Biochemist: The target is a DUF4926 domain-containing protein from Chroococcales: MNKPELFDVIELLTDIPEFSLRKGEQGAIIDNYEDGVCSIEFTNKKGETTANCSIPQDKFTVVWSSKTEQWLTPIVPR

The starting nanobody, numbered sequentially rather than by an antibody scheme, is: QVQLVESGGGVVQPGRSLRLSCAASGFTDGFYIMGWYRQAPGKQRELVAYITSSSGTIRYADSVKGRFTISRDNSKNTMYLQMNSLKPEDTAVYYCARFEFGPYVKRYWGQGTQVTVSS

In silico complex, binder last:
């Protein structure tokens, strides 16, 4: 349901070993390419870039929407 | 207190240039994206250009490619937009924005600076 948008925060659904990325790591979408591929900048806890790579959208899920500035959770409290 | 302050707007003739500045203060270190948005009367705010803090990735809207250049001076915590070959359709309020992606994810806006391109 959530279409990836520029500057969204995503979370990996799978490991990406060639970039030493693991399932659950988060990054920001910094560019959208054709066919649902996004350039994503991953950071460590200090905010330093650990990877900048192109990831197909079936490998990640959006966890924070830049449009609404809200975390995307399955339950929204009243 | 965090703050973004734009400057450099004005009224210019078509074909001329302006340089906008966005001074950032009060922000902590971490990955961020800074960008310029603009909003013309009766239109939605649109992204013009952005730059990332660590990799330095730069992107432009198609309507400004080749005419506008975004840059930053980290020693002054200031982002710039050099706007060349200005057209009447570039008339808008230009806003500086900063997305921070550290422990907290948040977007900050400046107050805006008016750019008017008219004969």
């Amino acid at each position: 349901m959530n279409k990836p948008e520029l500057f969204d925060v995503i979370e990996l659904l799978t490991d990406i070993p060639e970039f030493s990325l693991r399932k659950g790591e988060q990054g920001a979408i910094i560019d959208n390419y054709e066919d649902g591929v996004c350039s994503i900048e991953f950071t460590n806890k200090k905010g330093e870039t650990t990877a900048n790579c192109s990831i197909p959208q079936d490998k990640f899920t959006v966890v924070w929407s830049s449009k609404t500035e809200q975390w995307l959770t399955p339950i929204v409290p009243r | 207190q965090v703050q973004l302050v734009e400057s450099g707007g004005g009224v210019v003739q078509p074909g001329r240039s302006l340089r906008l500045s966005c001074a950032a203060s009060g922000f902590t270190d971490g990955f961020y994206i800074m960008g310029w948005y603009r909003q013309a009367p009766g239109k939605q705010r649109e992204l013009v250009a952005y730059i990332t803090s660590s990799s330095g990735t730069i992107r432009y809207a198609d309507s400004v490619k080749g005419r506008f250049t975004i840059s930053r001076d980290n020693s002054k915590n200031t982002m710039y937009l050099q706007m060349n070959s200005l057209k009447p359709e570039d008339t808008a309020v230009y806003y500086c924005a900063r997305f921070e992606f550290g422990p907290y994810v948040k977007r900050y806006w400046g107050q805006g600076t008016q750019v008017t391109v008219s004969s």

Structural biologist: Every structure and binding outcome we discuss comes from computation, not experiment.

Biochemist: Binder Tyr50 rests against target Leu6, Phe7 and Ile30, and hydrogen-bonds to Ile30's backbone. What is the expected affinity change for tyrosine 50 to valine?

Structural biologist: A large decrease, so the starting design remains the parent, the one we build on. The variant can't be placed reliably on the target. Valine probably lacks the reach, and it has no hydroxyl for that bond.

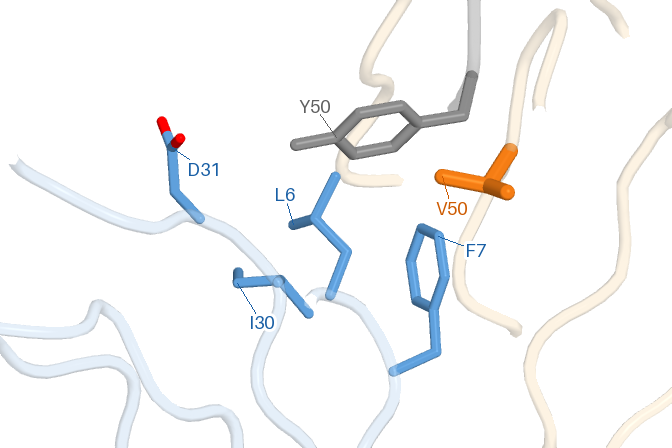
Tyrosine 50 to valine, with the old side chain gray, the new one orange, and target Leu6, Phe7, Ile30 and Asp31 blue. Only one of the repeated predictions is pictured each time, with dashes for its possible hydrogen bonds; the description keeps to bonds found in a majority of the models.

Biochemist: Binder Phe99 touches target Phe7, Trp64 and Ser66. Could you tell me whether phenylalanine 99 to arginine improves affinity?

Structural biologist: No, predicted affinity drops sharply, and no convincing complex emerges. That largely aromatic patch probably accommodates a charge poorly.

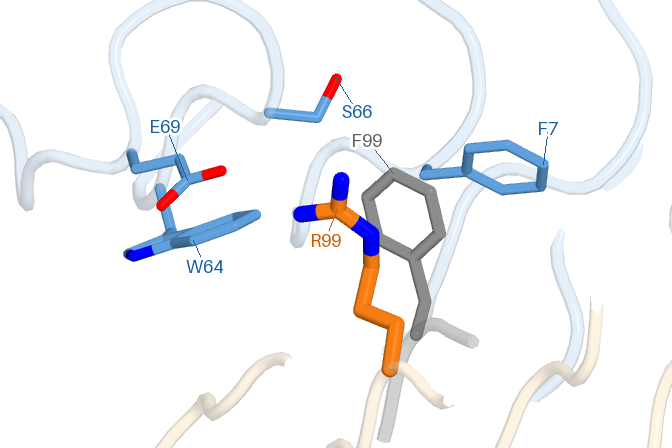
Phenylalanine 99 to arginine, beside target Phe7, Trp64, Ser66 and Glu69.

Biochemist: Binder Phe31 lies against target Glu41 and Thr43, with a backbone-to-backbone hydrogen bond to Gly47. I'm considering ordering phenylalanine 31 to leucine. Does it bind better or worse than the parent?

Structural biologist: Much worse, by prediction, with no dependable binding position. Leucine is also hydrophobic, so the ring's broad, flat shape may be what matters.

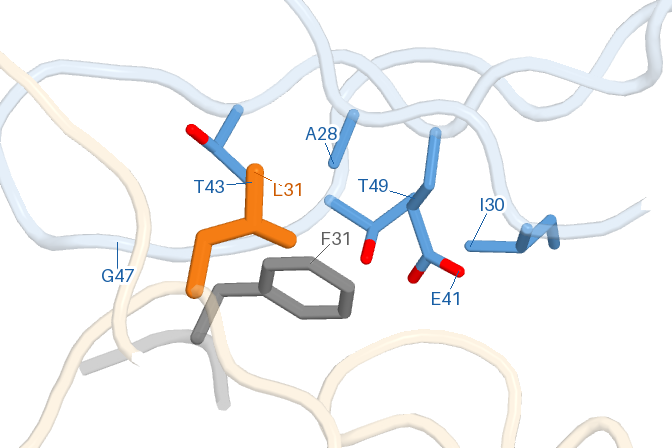
Phenylalanine 31 to leucine, overlaid on the parent's pose, near target Glu41, Thr43 and Gly47.

Biochemist: Binder Ser54 hydrogen-bonds to target Glu41 and Thr49. What should serine 54 to glycine do to affinity?

Structural biologist: Predicted affinity rises, and this design becomes the parent. Glycine only grazes target Glu41, Gly47 and Thr49, but binder Ser55 gains a hydrogen bond to target Asn52. Binder Phe31 loses its bond to target Gly47, and binder Phe99 and Arg107 let go of target Ser66. Glycine's small size and backbone freedom may let the loop settle better despite those losses.

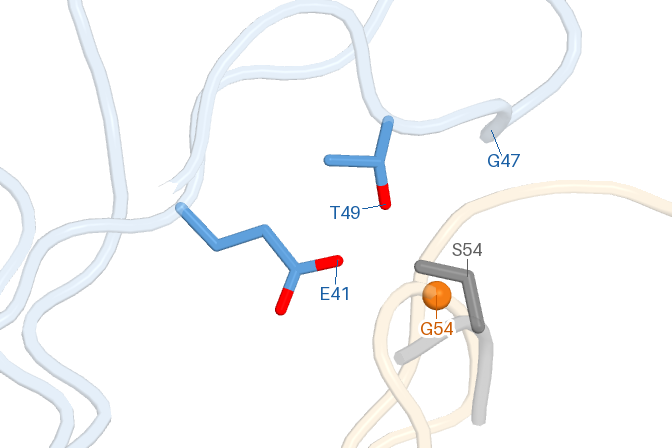
Serine 54 to glycine, beside target Glu41, Gly47 and Thr49.

Biochemist: Binder Arg107 lies along target Glu69 and forms a salt bridge with it. Does arginine 107 to serine improve affinity?

Structural biologist: No, computed affinity falls steeply. Serine hydrogen-bonds to target Glu69, but the salt bridge is gone, and binder Val105 loses contact with target Val9. A short, neutral side chain seems a poor replacement for the charge pair.

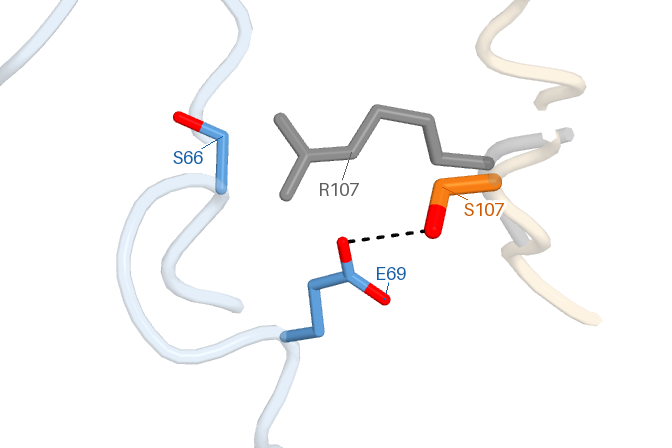
Arginine 107 to serine, with target Ser66 and Glu69.

Biochemist: Binder Thr57 sits against target Ile30. If I order threonine 57 to glycine, should I expect better or worse binding?

Structural biologist: Expect much worse. Glycine only brushes target Phe7, Ile30 and Glu41, and the binder shifts. Its Phe31 reaches target Ala28, its Phe101 reaches target Trp64, and its Gly54 backbone bonds to target Glu41. However, binder Leu47 loses target Phe7, and binder Ser55 loses its bonds to target Glu41. Threonine may brace the binder's orientation.

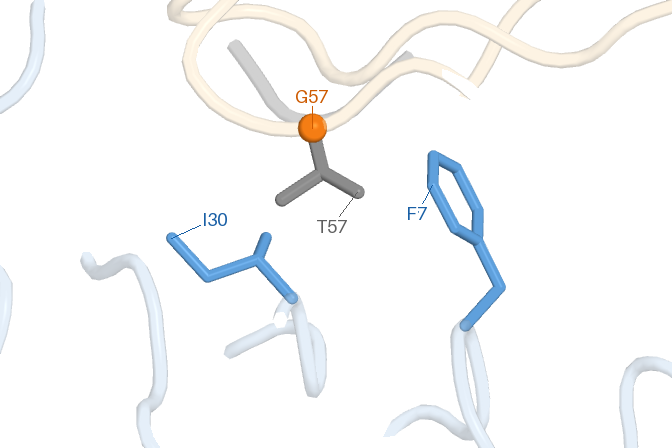
Threonine 57 to glycine, with the parent overlaid on the new pose, near target Phe7 and Ile30.

Biochemist: Binder Gly54 skims target Glu41, Gly47 and Thr49. What affinity change is expected for glycine 54 to tyrosine?

Structural biologist: A large decrease. Tyrosine leans on target Thr49 and binder Arg107 regains its bond to target Ser66, but binder Ser55's backbone loses a hydrogen bond to target Glu41. Since glycine also beats serine, this loop probably needs compactness or flexibility here.

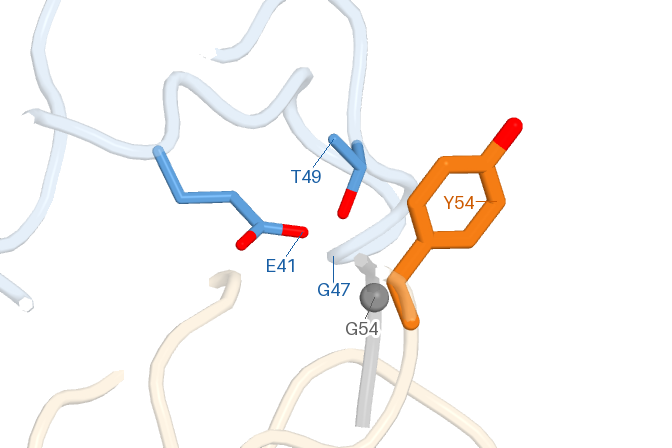
Glycine 54 to tyrosine, beside target Glu41, Gly47 and Thr49.

Biochemist: Binder Phe99 now touches target Phe7 and Trp64. Does phenylalanine 99 to methionine improve affinity?

Structural biologist: No, predicted affinity is about steady, so the parent stays. Methionine keeps both contacts, though binder Arg107 fits less closely against target Glu69. Unlike arginine, methionine is nonpolar, which may be all this patch requires.

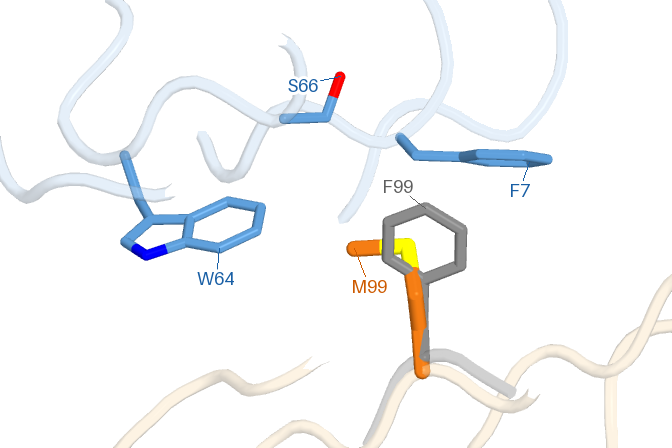
Phenylalanine 99 to methionine, with target Phe7, Trp64 and Ser66.

Biochemist: Binder Tyr50 still meets target Leu6, Phe7 and Ile30, bonding to Ile30's backbone. Would tyrosine 50 to glutamine bind better or worse than the parent?

Structural biologist: Far worse in the prediction, which leaves its placement uncertain. Neither nonpolar valine nor polar glutamine suffices, suggesting that the site wants tyrosine's combination of ring and hydroxyl.

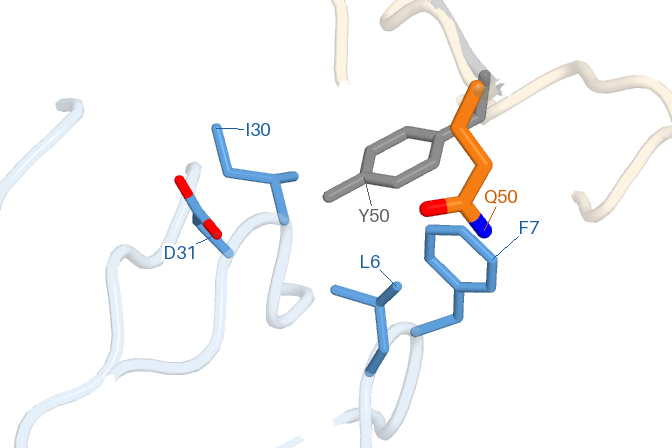
Tyrosine 50 to glutamine, overlaid on the parent's pose, near target Leu6, Phe7, Ile30 and Asp31.

Biochemist: Binder Arg59 rests against target Asp31 in a salt bridge. How should arginine 59 to tyrosine change affinity?

Structural biologist: A large decrease is predicted, with no trustworthy arrangement of the complex. Tyrosine cannot complement the aspartate's negative charge, which is the likely cause.

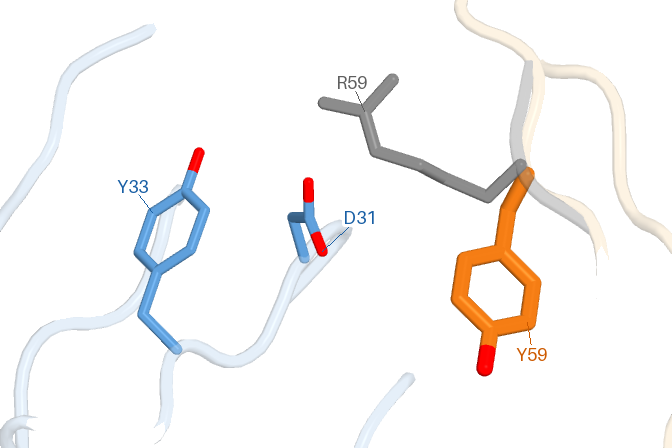
Arginine 59 to tyrosine, overlaid on the parent's pose, near target Asp31 and Tyr33.

Biochemist: Back to binder Thr57, against target Ile30. Can you tell me whether threonine 57 to alanine improves affinity?

Structural biologist: No, modelled affinity drops a long way. Alanine hardly reaches target Ile30, although binder Arg107 regains its bond to target Ser66. As with glycine, there seems to be too little side chain to cover the isoleucine.

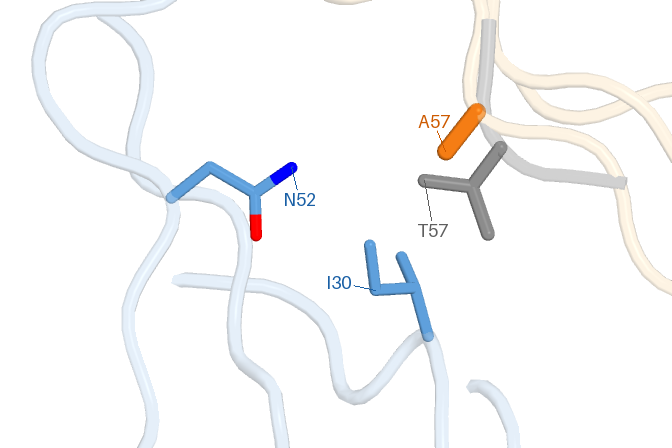
Threonine 57 to alanine, beside target Ile30 and Asn52.

Biochemist: Binder Asp29 makes no lasting contact with the target. I'm weighing aspartate 29 to proline. Does it bind better or worse?

Structural biologist: Neither; predicted binding is about the same, and we keep the parent. Proline also stays clear of the target, which may explain the tolerance. Binder Arg107 picks up the bond to target Ser66 without evident benefit.

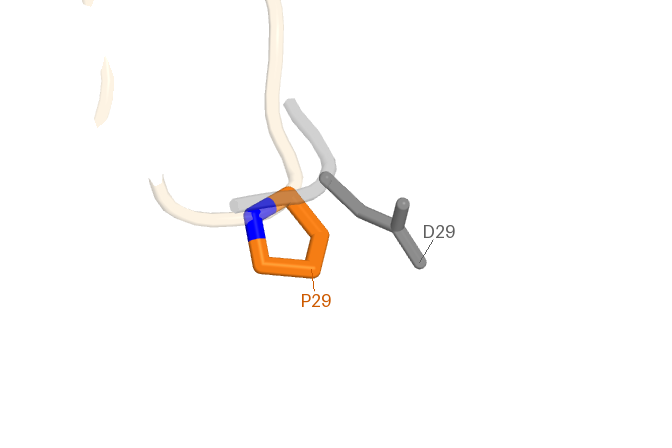
Aspartate 29 to proline, with no target residue close enough to draw.

Biochemist: Binder Glu100 has no consistent target contact either. What is the expected affinity change for glutamate 100 to aspartate?

Structural biologist: An increase, making this design the parent. Aspartate has no regular target partner, but binder Phe99 regains target Ser66, binder Phe101 meets target Phe7, and binder Arg107 bonds to target Ser66's backbone. The shorter side chain may help indirectly by adjusting CDR3, the binding loop that carries them.

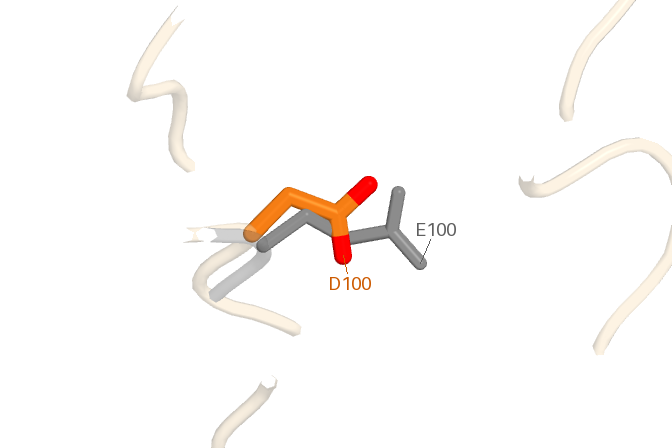
Glutamate 100 to aspartate, with no target residue near enough to show.

Biochemist: Binder Phe101 touches target Phe7, Val9 and Ala28. Does phenylalanine 101 to tyrosine improve affinity?

Structural biologist: Yes, predicted affinity improves, and we carry this design forward as the parent. The ring stays against target Val9 and Ala28, while a hydrogen bond to target Phe7's backbone replaces the packing there. The added hydroxyl probably satisfies a polar group at the edge of this hydrophobic patch.

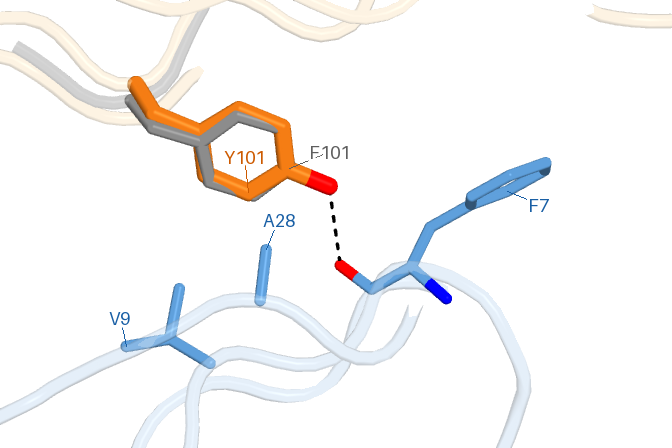
Phenylalanine 101 to tyrosine, with target Phe7, Val9 and Ala28.

Biochemist: Binder Thr52 contacts target Ile30 and hydrogen-bonds to target Glu41. Before I order threonine 52 to glutamate, does it bind better or worse than the parent?

Structural biologist: Much worse, as computed, and its binding position is unresolved. Glutamate probably crowds the site and brings a negative charge close to target Glu41.

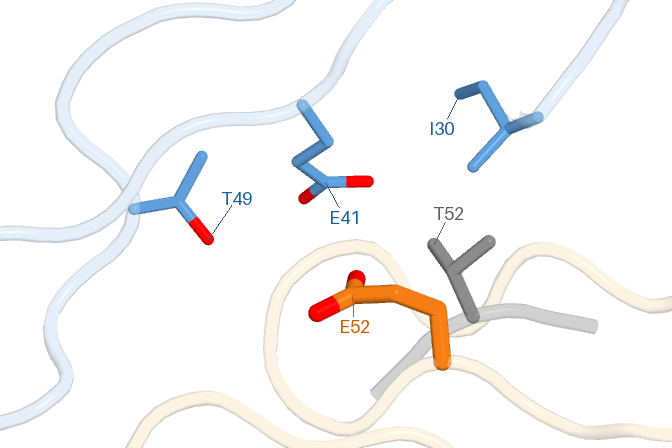
Threonine 52 to glutamate, beside target Ile30, Glu41 and Thr49.

Biochemist: Binder Phe99 again touches target Phe7, Trp64 and Ser66. What affinity change do you expect from phenylalanine 99 to valine?

Structural biologist: None to speak of, so phenylalanine stays. Valine retains only target Trp64, and binder Arg107 loses its close fit against target Glu69. Taken with methionine and arginine, this suggests that nonpolar character matters more than size here.

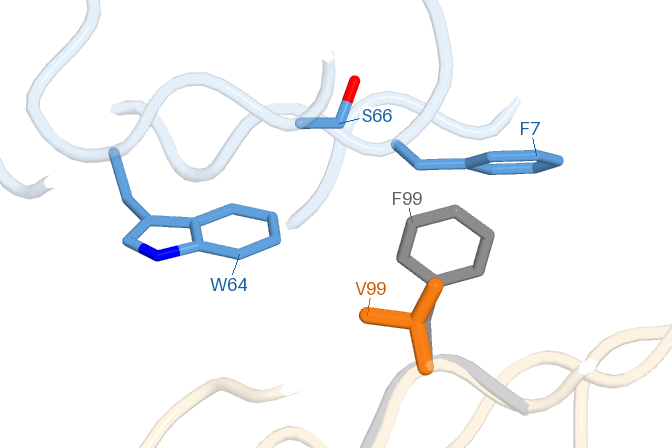
Phenylalanine 99 to valine, with target Phe7, Trp64 and Ser66.

Biochemist: Binder Ile33 sits against target Phe7. Would isoleucine 33 to threonine improve affinity?

Structural biologist: No, predicted affinity drops sharply. Threonine still touches target Phe7, so the contacts don't explain it. A smaller, more polar side chain may simply suit that ring less well.

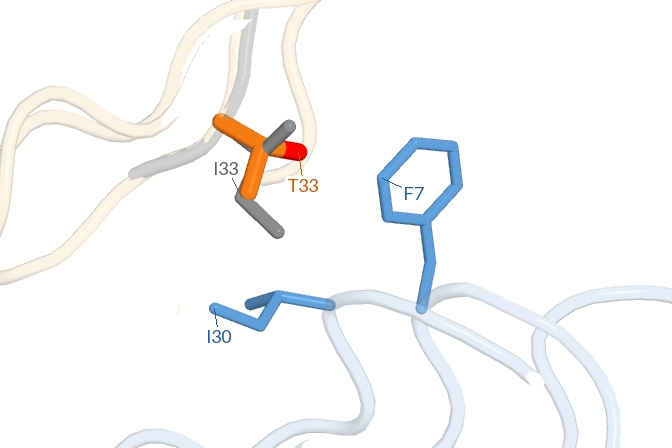
Isoleucine 33 to threonine, beside target Phe7 and Ile30.

Biochemist: Which design comes out best overall?

Structural biologist: The one combining serine 54 to glycine, glutamate 100 to aspartate and phenylalanine 101 to tyrosine. It has a confidently modelled interface and is predicted to bind far better than the start. Its sequence is: QVQLVESGGGVVQPGRSLRLSCAASGFTDGFYIMGWYRQAPGKQRELVAYITSGSGTIRYADSVKGRFTISRDNSKNTMYLQMNSLKPEDTAVYYCARFDYGPYVKRYWGQGTQVTVSS

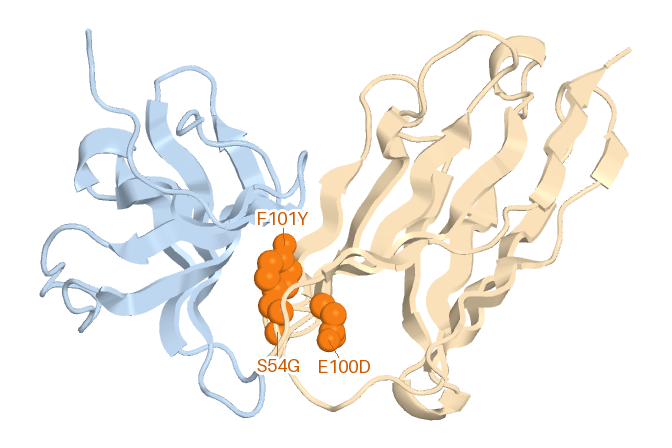
The whole final complex, with the target pale blue, the binder pale orange, and side chains that differ from the start as orange spheres.

Biochemist: So what does this target want from a binder?

Structural biologist: The predictions favor covering the hydrophobic surface around target Phe7 and Ile30 with binder Ile33, Tyr50, Thr52 and Thr57, and laying binder Phe31's ring across target Glu41 and Thr43. Tyrosine suits binder positions 50 and 101, where it both packs and bonds to the target's backbone. Binder position 99, beside target Trp64, accepts nonpolar side chains of different sizes. Binder Leu47 and Val105 add hydrophobic contacts and Ser55 adds hydrogen bonds, though no substitution tests them.

They also favor binder Arg59 and Arg107 opposite target Asp31 and Glu69, along with binder Gly54 and Asp100, which probably help through loop shape. On the binder, they argue against arginine at 99, glutamate at 52, bulk at 54, giving up either salt bridge, and smaller side chains at 31, 33, 50 or 57.